The target was the acyl carrier protein from Candidatus Firestonebacteria, possibly a single domain of it. Acyl carrier proteins shuttle growing fatty-acid chains between enzymes. The binder was an antibody Fv, one VH paired with one VL. A structure prediction model supplied every structure and every binding outcome below; nothing was measured in an assay.

Target sequence: MMIDDLKTVISQTVDMKGKVIKPEIRFVEDLGADYLDMVEVEMAVEDKFNIEILSDKNIVNIKTVADLIKIIKEKKDIQEALV

Starting design, VH then VL: VH: DVQLKQSGSSLVQPSQSLSVTCTVSGFSLTSYGVHWVRQSPGKGLEWLGVIWYDGSTAYNAAFISRLSITKDNSKSQVFFKMNSLQARDTAIYYCARDMFGSSPIGLMEYWGQGTSVTVSS VL: DIQVTQTPSSLSASLGGKVTITCKTSQDIDDFLAWYQHKPGKGPRLLIHYAYFLQPGIPSRFSGSGSGRDYSFSISNLEPEDIATYYCLQFSSRPTFGGGTKLEIK

Backbone model:
């Protein structure tokens, strides 16, 4: 499941604050993530899934784990359509 | 304490319009989206549309030509209007808060009590 | 548009028994599926989100499973309070409910 891969990626880049990763977890409010943390999360996601998501727009708009799951799915669907 | 309170039941004549007000408390309309859903005997639950934290909207394609969702953030009120009602629009109409705050995810967590709407001949 | 097919449309079971409800989708929804309980006179109640996660206060006798296009919802140790209509909701895109399952307990 994609969320299992994201648990690994997020735990390696952000302090979990004793929380379990679920789709509703908020990077700022629940994990205390700052701008650099979100850059690192997005870079780690790019490496894990072989996609390009790092942008100022995504750093601002990705607020929950569910947001991250949806953009990963969107990018992978675009890649598959181009093959 | 999150609450959504809806205006009362309506009896509507065919071809007339329905208006329902959803008054919210325990959260800000600038932080959360509000969805509208109906329950009818023939189709069960149907998602109708949403107004997001920033005022943008999305509608079910089957209803988009006759449905309008607006809000007044300062009054904590969301307004649902549907035109050209017919007998098949007899249903209980619900407002519901999105679970994910300003994320446009589309999952409904807290629900209003419902507004029963009957369309008579 | 993502189509959702929920089966069965109704079922009847004994107290203490187990029931299973199925939702199938026209596209992969990557676990963006929820299960609702709906009783007359009340708003729907969210039981399970993202296919597997129980909401706070929901008993563990409720469970969800599945992946891709095929999802299941089960209630074990049925109690009288479980008499309701149950719906799945896909929320991978604009939300779509399943057709619902009316549960009766003998």
């Amino acid at each position: 499941m994609m969320i299992d891969d994201l648990k690994t990626v997020i735990s390696q880049t952000v302090d979990m604050k004793g929380k379990v990763i679920k789709p509703e977890i908020r990077f700022v409010e629940d994990l205390g993530a700052d701008y650099l943390d979100m850059v690192e999360v997005e870079m780690a996601v790019e490496d894990k899934f072989n996609i390009e998501i790092l942008s100022d727009k995504n750093i601002v708009n990705i607020k929950t784990v569910a947001d991250l799951i949806k953009i990963i799915k969107e990018k992978k669907d675009i890649q598959e359509a181009l093959v | 304490d999150v609450q959504l309170k809806q205006s009362g039941s309506s009896l509507v004549q065919p071809s007339q319009s329905l208006s329902v007000t959803c008054t919210v408390s325990g959260f800000s309309l600038t932080s959360y989206g509000v969805h509208w859903v109906r329950q009818s005997p023939g189709k069960g639950l149907e998602w109708l549309g949403v107004i997001w934290y920033d005022g943008s909207t999305a509608y079910n394609a089957a209803f988009i030509s006759r449905l309008s969702i607006t809000k007044d953030n300062s009054k904590s009120q969301v307004f649902f209007k549907m035109n050209s009602l017919q007998a098949r629009d007899t249903a209980i109409y619900y407002c519901a808060r999105d679970m994910f705050g300003s994320s446009p995810i589309g999952l409904m967590e807290y629900w209003g009590q419902g507004t029963s709407v009957t369309v008579s001949s | 548009d993502i189509q959702v097919t929920q089966t069965p449309s109704s079922l009847s079971a004994s107290l203490g028994g187990k029931v299973t409800i199925t939702c199938k989708t026209s596209q992969d929804i990557d676990d963006f599926l929820a299960w609702y309980q709906h009783k007359p006179g009340k708003g729907p109640r969210l039981l399970i989100h993202y296919a597997y996660f129980l909401q706070p206060g929901i008993p563990s006798r409720f469970s969800g499973s599945g992946s891709g296009r095929d999802y299941s919802f089960s209630i074990s140790n049925l109690e009288p309070e479980d008499i309701a209509t149950y719906y799945c909701l896909q929320f991978s895109s604009r939300p779509t409910f399943g057709g619902g399952t009316k549960l009766e307990i003998k």

Residues were numbered sequentially along each chain, not by an antibody scheme.

In its modelled pose, the starting design covered a patch made from the target's first helix (Met2, Ile3, Asp4, Lys7), a later helix (Ala66 to Lys76) and nearby loops, including Lys22, Pro23 and Glu24. The patch was mixed: an oily floor of Ile3, Pro23, Ala66 and Ile69, ringed by lysines, with acidic Glu24 and Asp67 among them.

CDR H3 of the VH lay across one side. Phe100 rested against Pro23, Glu24, Thr64 and Ala66, Met99 touched Glu24, Ser103 hydrogen-bonded to Asp67, and Ile105 covered Ala66 and Lys70. The VL held the other side. Its Phe32, Tyr50 and Phe53 met the oily floor, Asp30 formed a salt bridge with Lys73, and His49 hydrogen-bonded to Glu24. This was the first working design, and each variant below was compared with the working design of its moment.

## Variant 1: VH position 99

The substitution was lysine in place of Met99 in CDR H3 of the VH. The methionine had lain against the target's Glu24, an oily side chain beside an acidic one. The variant is expected to be a stronger binder, and it became the working design. Lys99 kept the contact with Glu24, and the backbone of VL Asp28 gained a hydrogen bond to the target's Lys73. The likely reason is charge: a positive side chain suits a negative neighbor better than a neutral one does, although no salt bridge was modelled.

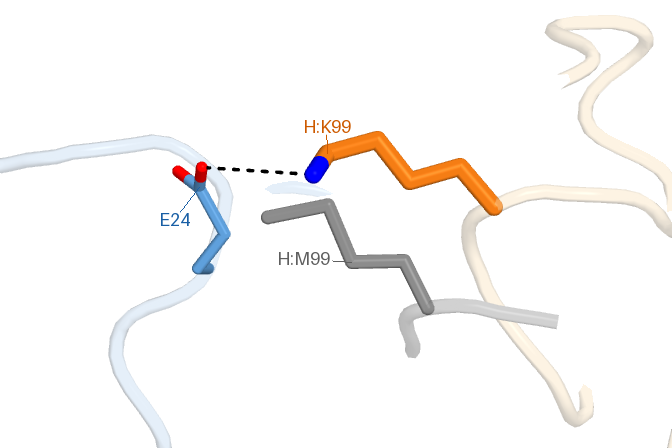
VH lysine (orange) in place of Met99 (gray), with the target's Glu24 in blue. Here and below, any dashes link polar atoms that lie close in one sampled model; the text counts only contacts that most of the models share.

## Variant 2: VL position 53

Tyrosine went in place of Phe53 in CDR L2 of the VL. The phenylalanine had sat against the target's Ile3, Lys22 and Pro23, and the substitution added only a hydroxyl to the ring. The variant is predicted to bind far more weakly, so the working design stayed as it was. The model could not settle on a reliable placement, which leaves no new contacts to read. The added polar group may have been poorly suited to a largely oily site.

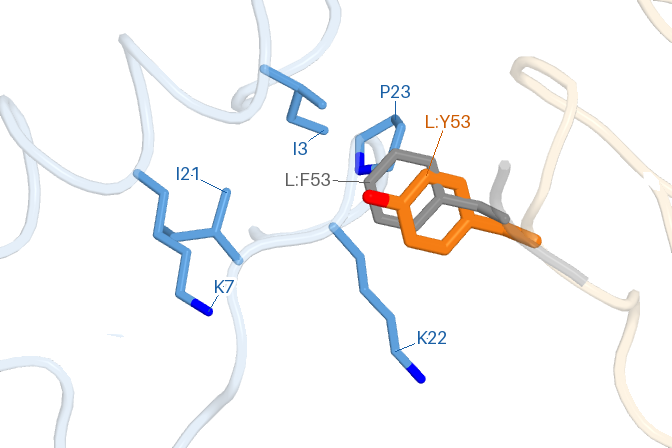
VL tyrosine in place of Phe53, with the target's Ile3, Lys7, Ile21, Lys22 and Pro23.

## Variant 3: VH position 99 and VL position 52

Two substitutions came together: leucine in place of VH Lys99, which touched the target's Glu24, and arginine in place of VL Tyr52 in CDR L2, which made only slight contact with the target's Met1. Together they brought a large predicted loss, and the working design was kept. No dependable pose emerged. Leucine would have given up the positive charge facing Glu24, but the pair was never separated, so neither substitution can be blamed alone.

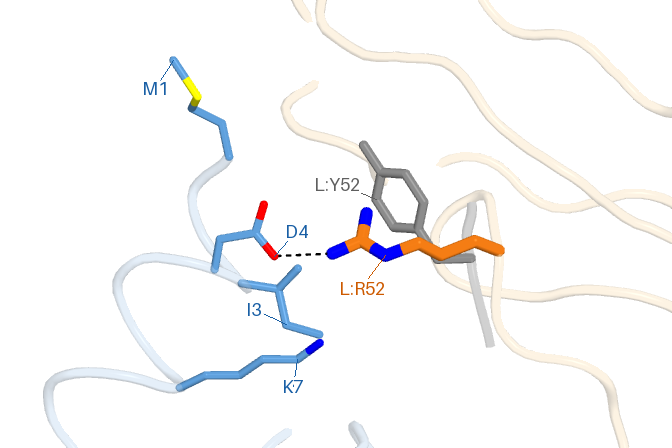
VL arginine in place of Tyr52, with the target's Met1, Ile3, Asp4 and Lys7.

## Variant 4: VH position 99 and VL position 32

Arginine replaced VH Lys99, keeping a positive charge near the target's Glu24. At the same time, glycine went in place of VL Phe32 in CDR L1, whose ring had covered the target's Ile69, Lys70 and Lys73. The pair is predicted to weaken binding severely, and the working design did not change. Again the model gave no trustworthy pose. Glycine has no side chain with which to cover Ile69, a plausible source of the loss, though the arginine's share remains unknown.

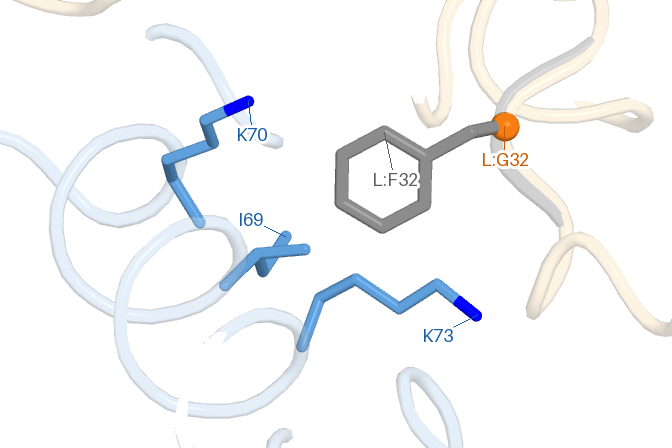
VL glycine in place of Phe32, laid onto the earlier design's pose, with the target's Ile69, Lys70 and Lys73.

## Variant 5: VH position 100

Leucine was placed where VH Phe100 had been, in the middle of CDR H3. The phenylalanine had rested on the target's Pro23, Glu24 and Ala66. This variant is expected to be a much weaker binder, and the working design carried on unchanged. Its placement was too uncertain to yield contacts. Leucine is oily too, so the loss hints that the flat aromatic ring itself mattered here.

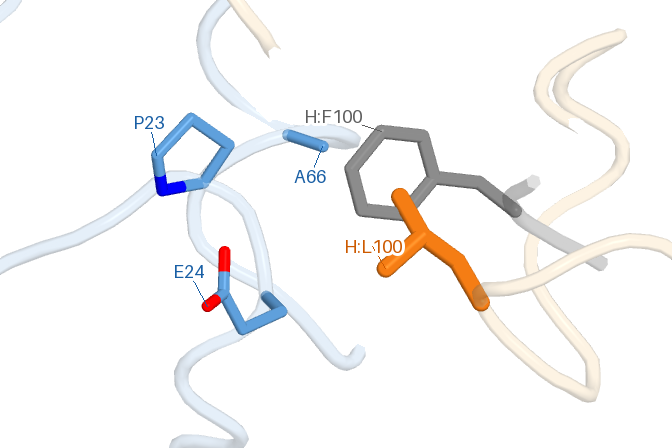
VH leucine in place of Phe100, with the target's Pro23, Glu24 and Ala66.

## Variant 6: VH position 104

Here tyrosine stood in place of VH Pro104 in CDR H3. The proline's contribution had come from its backbone, which hydrogen-bonded to the target's Lys70. The variant is predicted to bind more weakly, and the working design was retained. Tyr104 kept only a faint contact with Lys70, the backbone hydrogen bond was gone, and neighboring Ser103 lost its hydrogen bond to the target's Asp67. Tyrosine is bulkier and less rigid than proline, which may have disturbed the local shape of the loop.

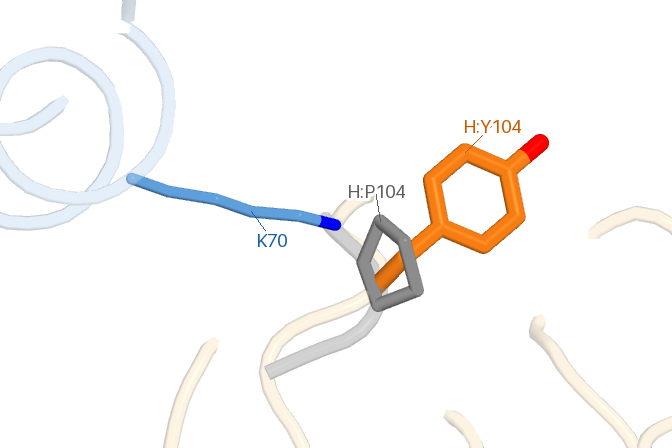
VH tyrosine in place of Pro104, with the target's Lys70.

## Variant 7: VL position 50

Leucine took the place of VL Tyr50 in CDR L2. The tyrosine had lain against the target's Pro23 and Ile69, near the center of the patch. A large predicted loss followed, and the substitution was not carried forward. The model offered no pose firm enough to interpret. Leucine is smaller and lacks an aromatic ring, so it probably covered this oily surface less well.

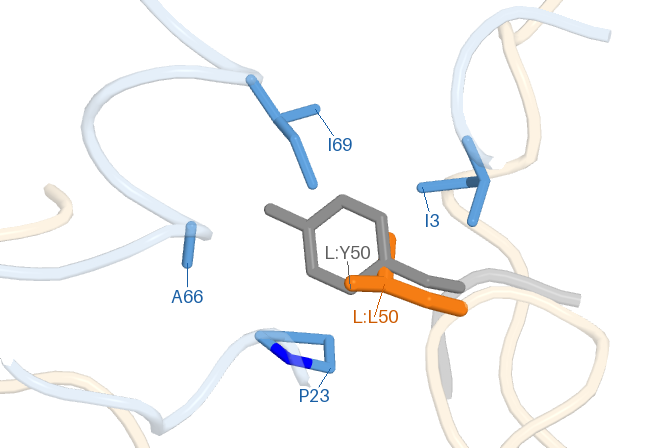
VL leucine in place of Tyr50, with the target's Ile3, Pro23, Ala66 and Ile69.

## Variant 8: VL position 32

Lysine was put in place of VL Phe32, this time as the only substitution. The phenylalanine was still covering the target's Ile69, Lys70 and Lys73. The variant is predicted to weaken binding greatly, and the working design remained in place. No reliable pose was found. A positive charge set between two target lysines would be expected to meet repulsion, as well as giving up the oily ring.

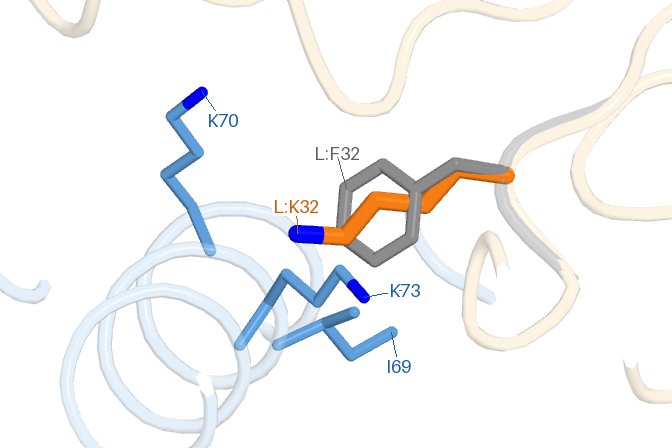
VL lysine in place of Phe32, laid onto the earlier design's pose, with the target's Ile69, Lys70 and Lys73.

## Variant 9: VL position 53

Position 53 of the VL was revisited with lysine in place of Phe53, which touched the target's Ile3, Lys22 and Pro23. The variant is expected to be a weaker binder, and the working design was kept. This time there was a pose to read, and it had shifted. Lys53 turned up against the target's Glu24, while VH Phe100 lost its contacts with Pro23, Glu24 and Ala66. There were gains as well: a backbone hydrogen bond from VH Ile105 to Lys70, a hydrogen bond from VL Asp30 to the backbone of Met2, and contact between VL Phe32 and Ala66. These apparently did not make up for the oily contacts lost.

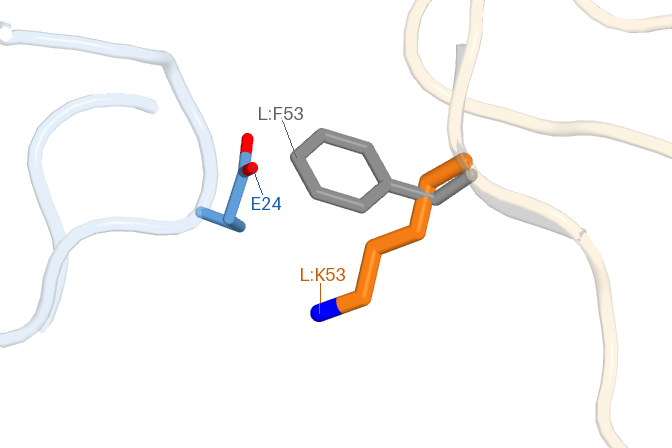
VL lysine in place of Phe53, with the old binder laid onto the new pose and the target's Glu24 shown.

## Variant 10: VH position 103 and VL position 32

Aspartate was introduced twice, in place of VH Ser103, which hydrogen-bonded to the target's Asp67, and in place of VL Phe32, which covered Ile69, Lys70 and Lys73. The double variant is predicted to bind far more weakly, leaving the working design as before. The pose could not be trusted. One acid facing another at Asp67 would tend to repel, and at position 32 a negative charge near lysines did not rescue the pair. The two effects cannot be told apart.

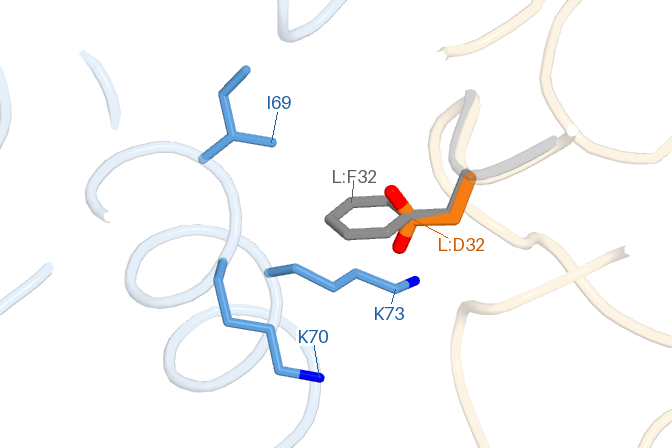
VL aspartate in place of Phe32, laid onto the earlier design's pose, with the target's Ile69, Lys70 and Lys73.

## Variant 11: VH position 101

Glutamate went in place of VH Gly101 in CDR H3. The glycine, having no side chain, had only grazed the target's Asp67. The variant is predicted to strengthen binding, and it became the new working design, now carrying VH Lys99 and Glu101. The new side chain made a light contact with the target's Lys63, while VH Ile105 lost its contact with Ala66. Attraction between opposite charges at Lys63 may have helped, but so slight a contact does not fully account for the gain.

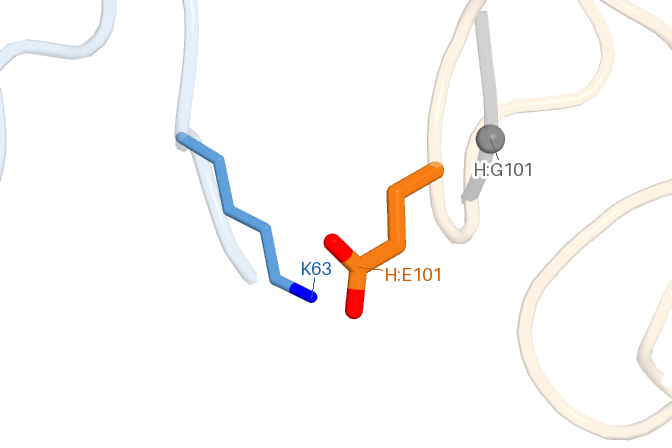
VH glutamate in place of Gly101, with the target's Lys63.

## Variant 12: VL position 53

Arginine was tried in place of VL Phe53, which still lay against the target's Ile3, Lys22 and Pro23. The result was a large predicted loss, and the working design stood. The model found no convincing placement. Arginine swaps an oily ring for a long charged chain, a likely mismatch for Ile3 and Pro23 with positive Lys22 close by.

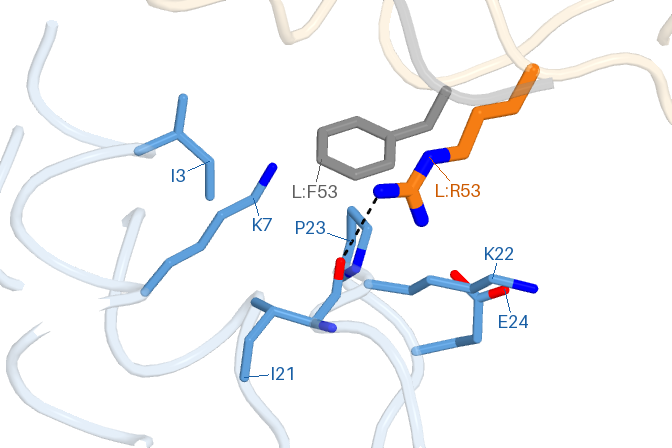
VL arginine in place of Phe53, with the target's Ile3, Lys7, Ile21, Lys22, Pro23 and Glu24.

## Variant 13: VH position 105 and VL position 31

Serine replaced VH Ile105 at the end of CDR H3, where the isoleucine had rested on the target's Lys70. Glutamate replaced VL Asp31 in CDR L1, which had brushed Met1 and Ile3. The pair is expected to be a weaker binder, and neither substitution was kept. Ser105 held only a trace of the contact with Lys70, while Glu31 settled more fully against Ile3. The small, polar serine offers less surface than isoleucine, which may explain the loss, but the glutamate was not tested apart from it.

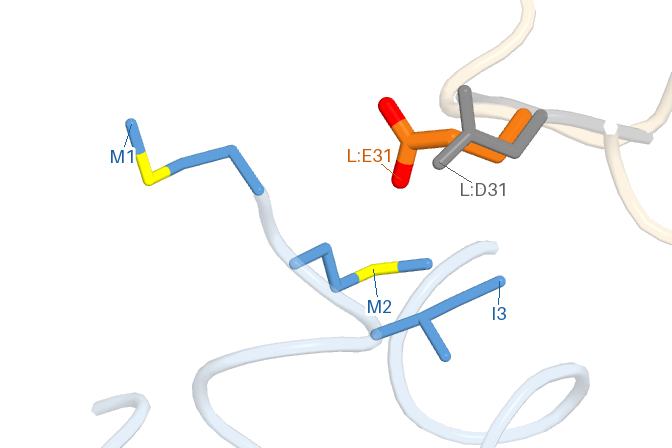
VL glutamate in place of Asp31, with the target's Met1, Met2 and Ile3.

## Variant 14: VL positions 31 and 53

Glutamate again stood in place of VL Asp31, which lightly touched the target's Met1 and Ile3. It was now joined by tryptophan in place of VL Phe53, the residue against Ile3, Lys22 and Pro23. Binding is predicted to be weaker, and the working design was not replaced. Glu31 moved against Met1. Trp53 spread over Lys7, Val20, Ile21, Lys22 and Pro23 but no longer touched Ile3. The broader contact did not bring a predicted gain, and the contacts alone do not say why.

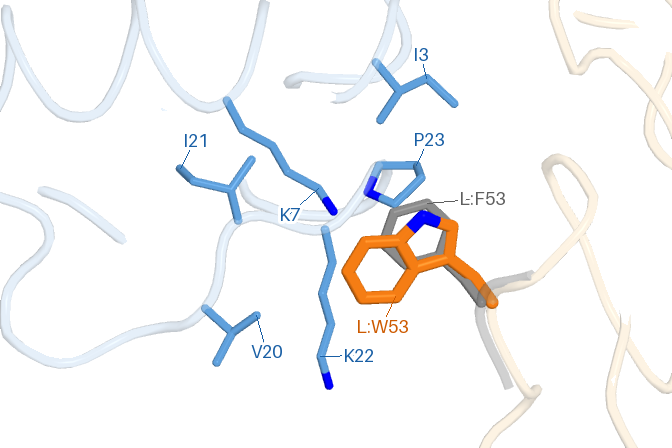
VL tryptophan in place of Phe53, with the target's Ile3, Lys7, Val20, Ile21, Lys22 and Pro23.

## Variant 15: VH position 100

Tyrosine was placed in place of VH Phe100, whose ring lay on the target's Pro23, Glu24 and Ala66. The variant is predicted to bind much more weakly, and the phenylalanine stayed in the working design. No firm pose came out of the model. The ring was preserved, so the added hydroxyl is the natural suspect: a polar group may fit poorly where the phenylalanine met Pro23 and Ala66.

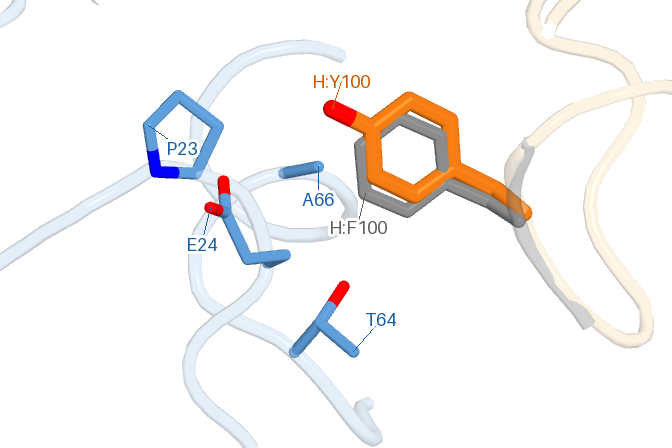
VH tyrosine in place of Phe100, laid onto the earlier design's pose, with the target's Pro23, Glu24, Thr64 and Ala66.

## Variant 16: VL positions 32 and 51

Isoleucine went in place of VL Phe32, which covered the target's Ile69, Lys70 and Lys73, together with glycine in place of VL Ala51 in CDR L2, which had no steady contact with the target. The pair is predicted to bind more tightly, and both substitutions entered the working design. Ile32 kept Ile69 and Lys73 but let go of Lys70, and Gly51 still made no steady contact. Elsewhere, VH Ile105 and VL Tyr50 both gained contact with Ala66, and VL Ser92 with Lys73. An oily side chain was retained over Ile69, which fits the gain, but the glycine's part cannot be separated.

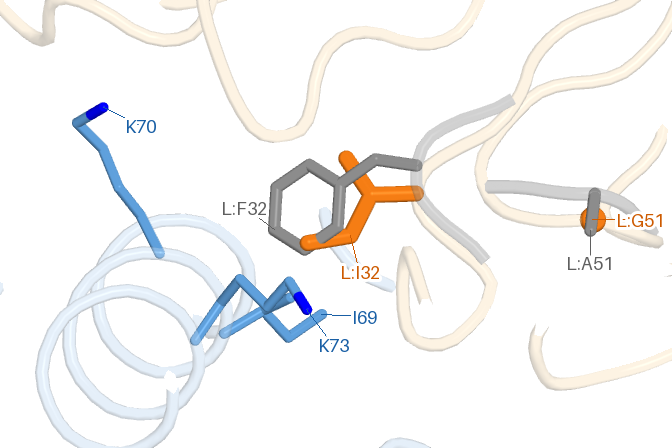
VL isoleucine in place of Phe32 and glycine in place of Ala51, with the target's Ile69, Lys70 and Lys73.

## Variant 17: VH position 102 and VL position 92

Tryptophan stood in place of VH Ser102 in CDR H3, which had only skimmed the target's Lys63, and tyrosine in place of VL Ser92 in CDR L3, which lay against Lys73. This pair is expected to be a far weaker binder, and the working design was left alone. Yet the contacts grew. Trp102 sat fully against Lys63, and Tyr92 touched Lys73 and Asp77, with a backbone hydrogen bond to Lys73 and another hydrogen bond to Asp77. VL Asp31 moved from Ile3 to Met1. Nothing in these contacts explains so large a loss.

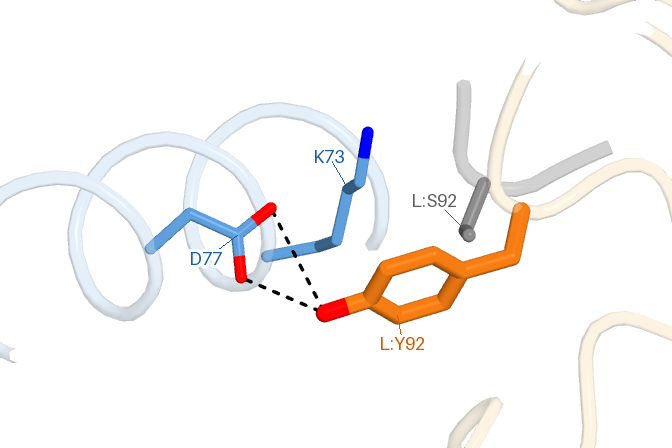
VL tyrosine in place of Ser92, with the target's Lys73 and Asp77.

## The final design

The last working design was the best of the series and is predicted to bind far more tightly than the starting design. It carried lysine at VH 99, glutamate at VH 101, isoleucine at VL 32 and glycine at VL 51.

Final design, VH then VL: VH: DVQLKQSGSSLVQPSQSLSVTCTVSGFSLTSYGVHWVRQSPGKGLEWLGVIWYDGSTAYNAAFISRLSITKDNSKSQVFFKMNSLQARDTAIYYCARDKFESSPIGLMEYWGQGTSVTVSS VL: DIQVTQTPSSLSASLGGKVTITCKTSQDIDDILAWYQHKPGKGPRLLIHYGYFLQPGIPSRFSGSGSGRDYSFSISNLEPEDIATYYCLQFSSRPTFGGGTKLEIK

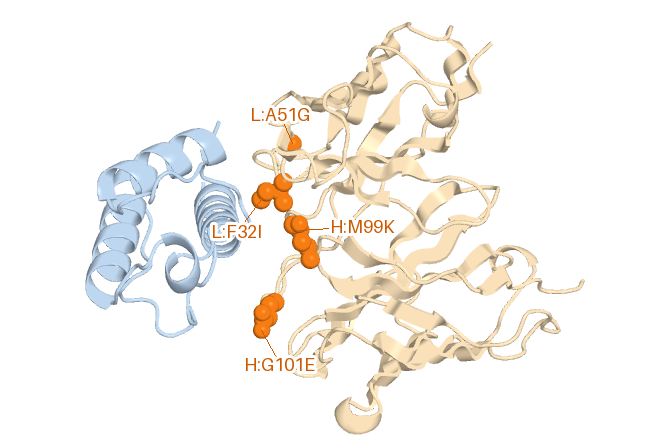
The whole final complex, with the target in pale blue, the binder in pale orange, and the side chains that differ from the start as orange spheres.

## What this target wants from a binder

The predictions favor an oily, well-fitted core with charges placed around its edge. VH Phe100, over the target's Pro23, Glu24 and Ala66, should stay phenylalanine: leucine and tyrosine each brought a large predicted loss alone. VL Phe53, against Ile3, Lys22 and Pro23, was similarly demanding. Tyrosine, lysine and arginine all weakened predicted binding, and tryptophan did no better when paired with a change at position 31. VL Tyr50 should keep its aromatic ring, since leucine failed there.

VL position 32 needs an oily side chain over Ile69. Isoleucine served, though only alongside glycine at 51. Lysine failed alone, and glycine and aspartate failed in pairs.

At the edge, charge should complement the target. Lysine at VH 99 faces Glu24, and glutamate at VH 101 lies near Lys63; each gave a predicted gain alone. VL Asp30, in salt bridges with Lys73 and Lys76 in the final model, is worth keeping, although it was never varied.

The end of CDR H3 also deserves care. Tyrosine at VH Pro104 cost hydrogen bonds to Lys70 and Asp67. Replacing Ser103 with an acid or Ile105 with serine looks unwise, but both were tested only in pairs. Above all, more contact is not a safe guide: the tryptophan and tyrosine variants that touched more of the target were still predicted to bind more weakly.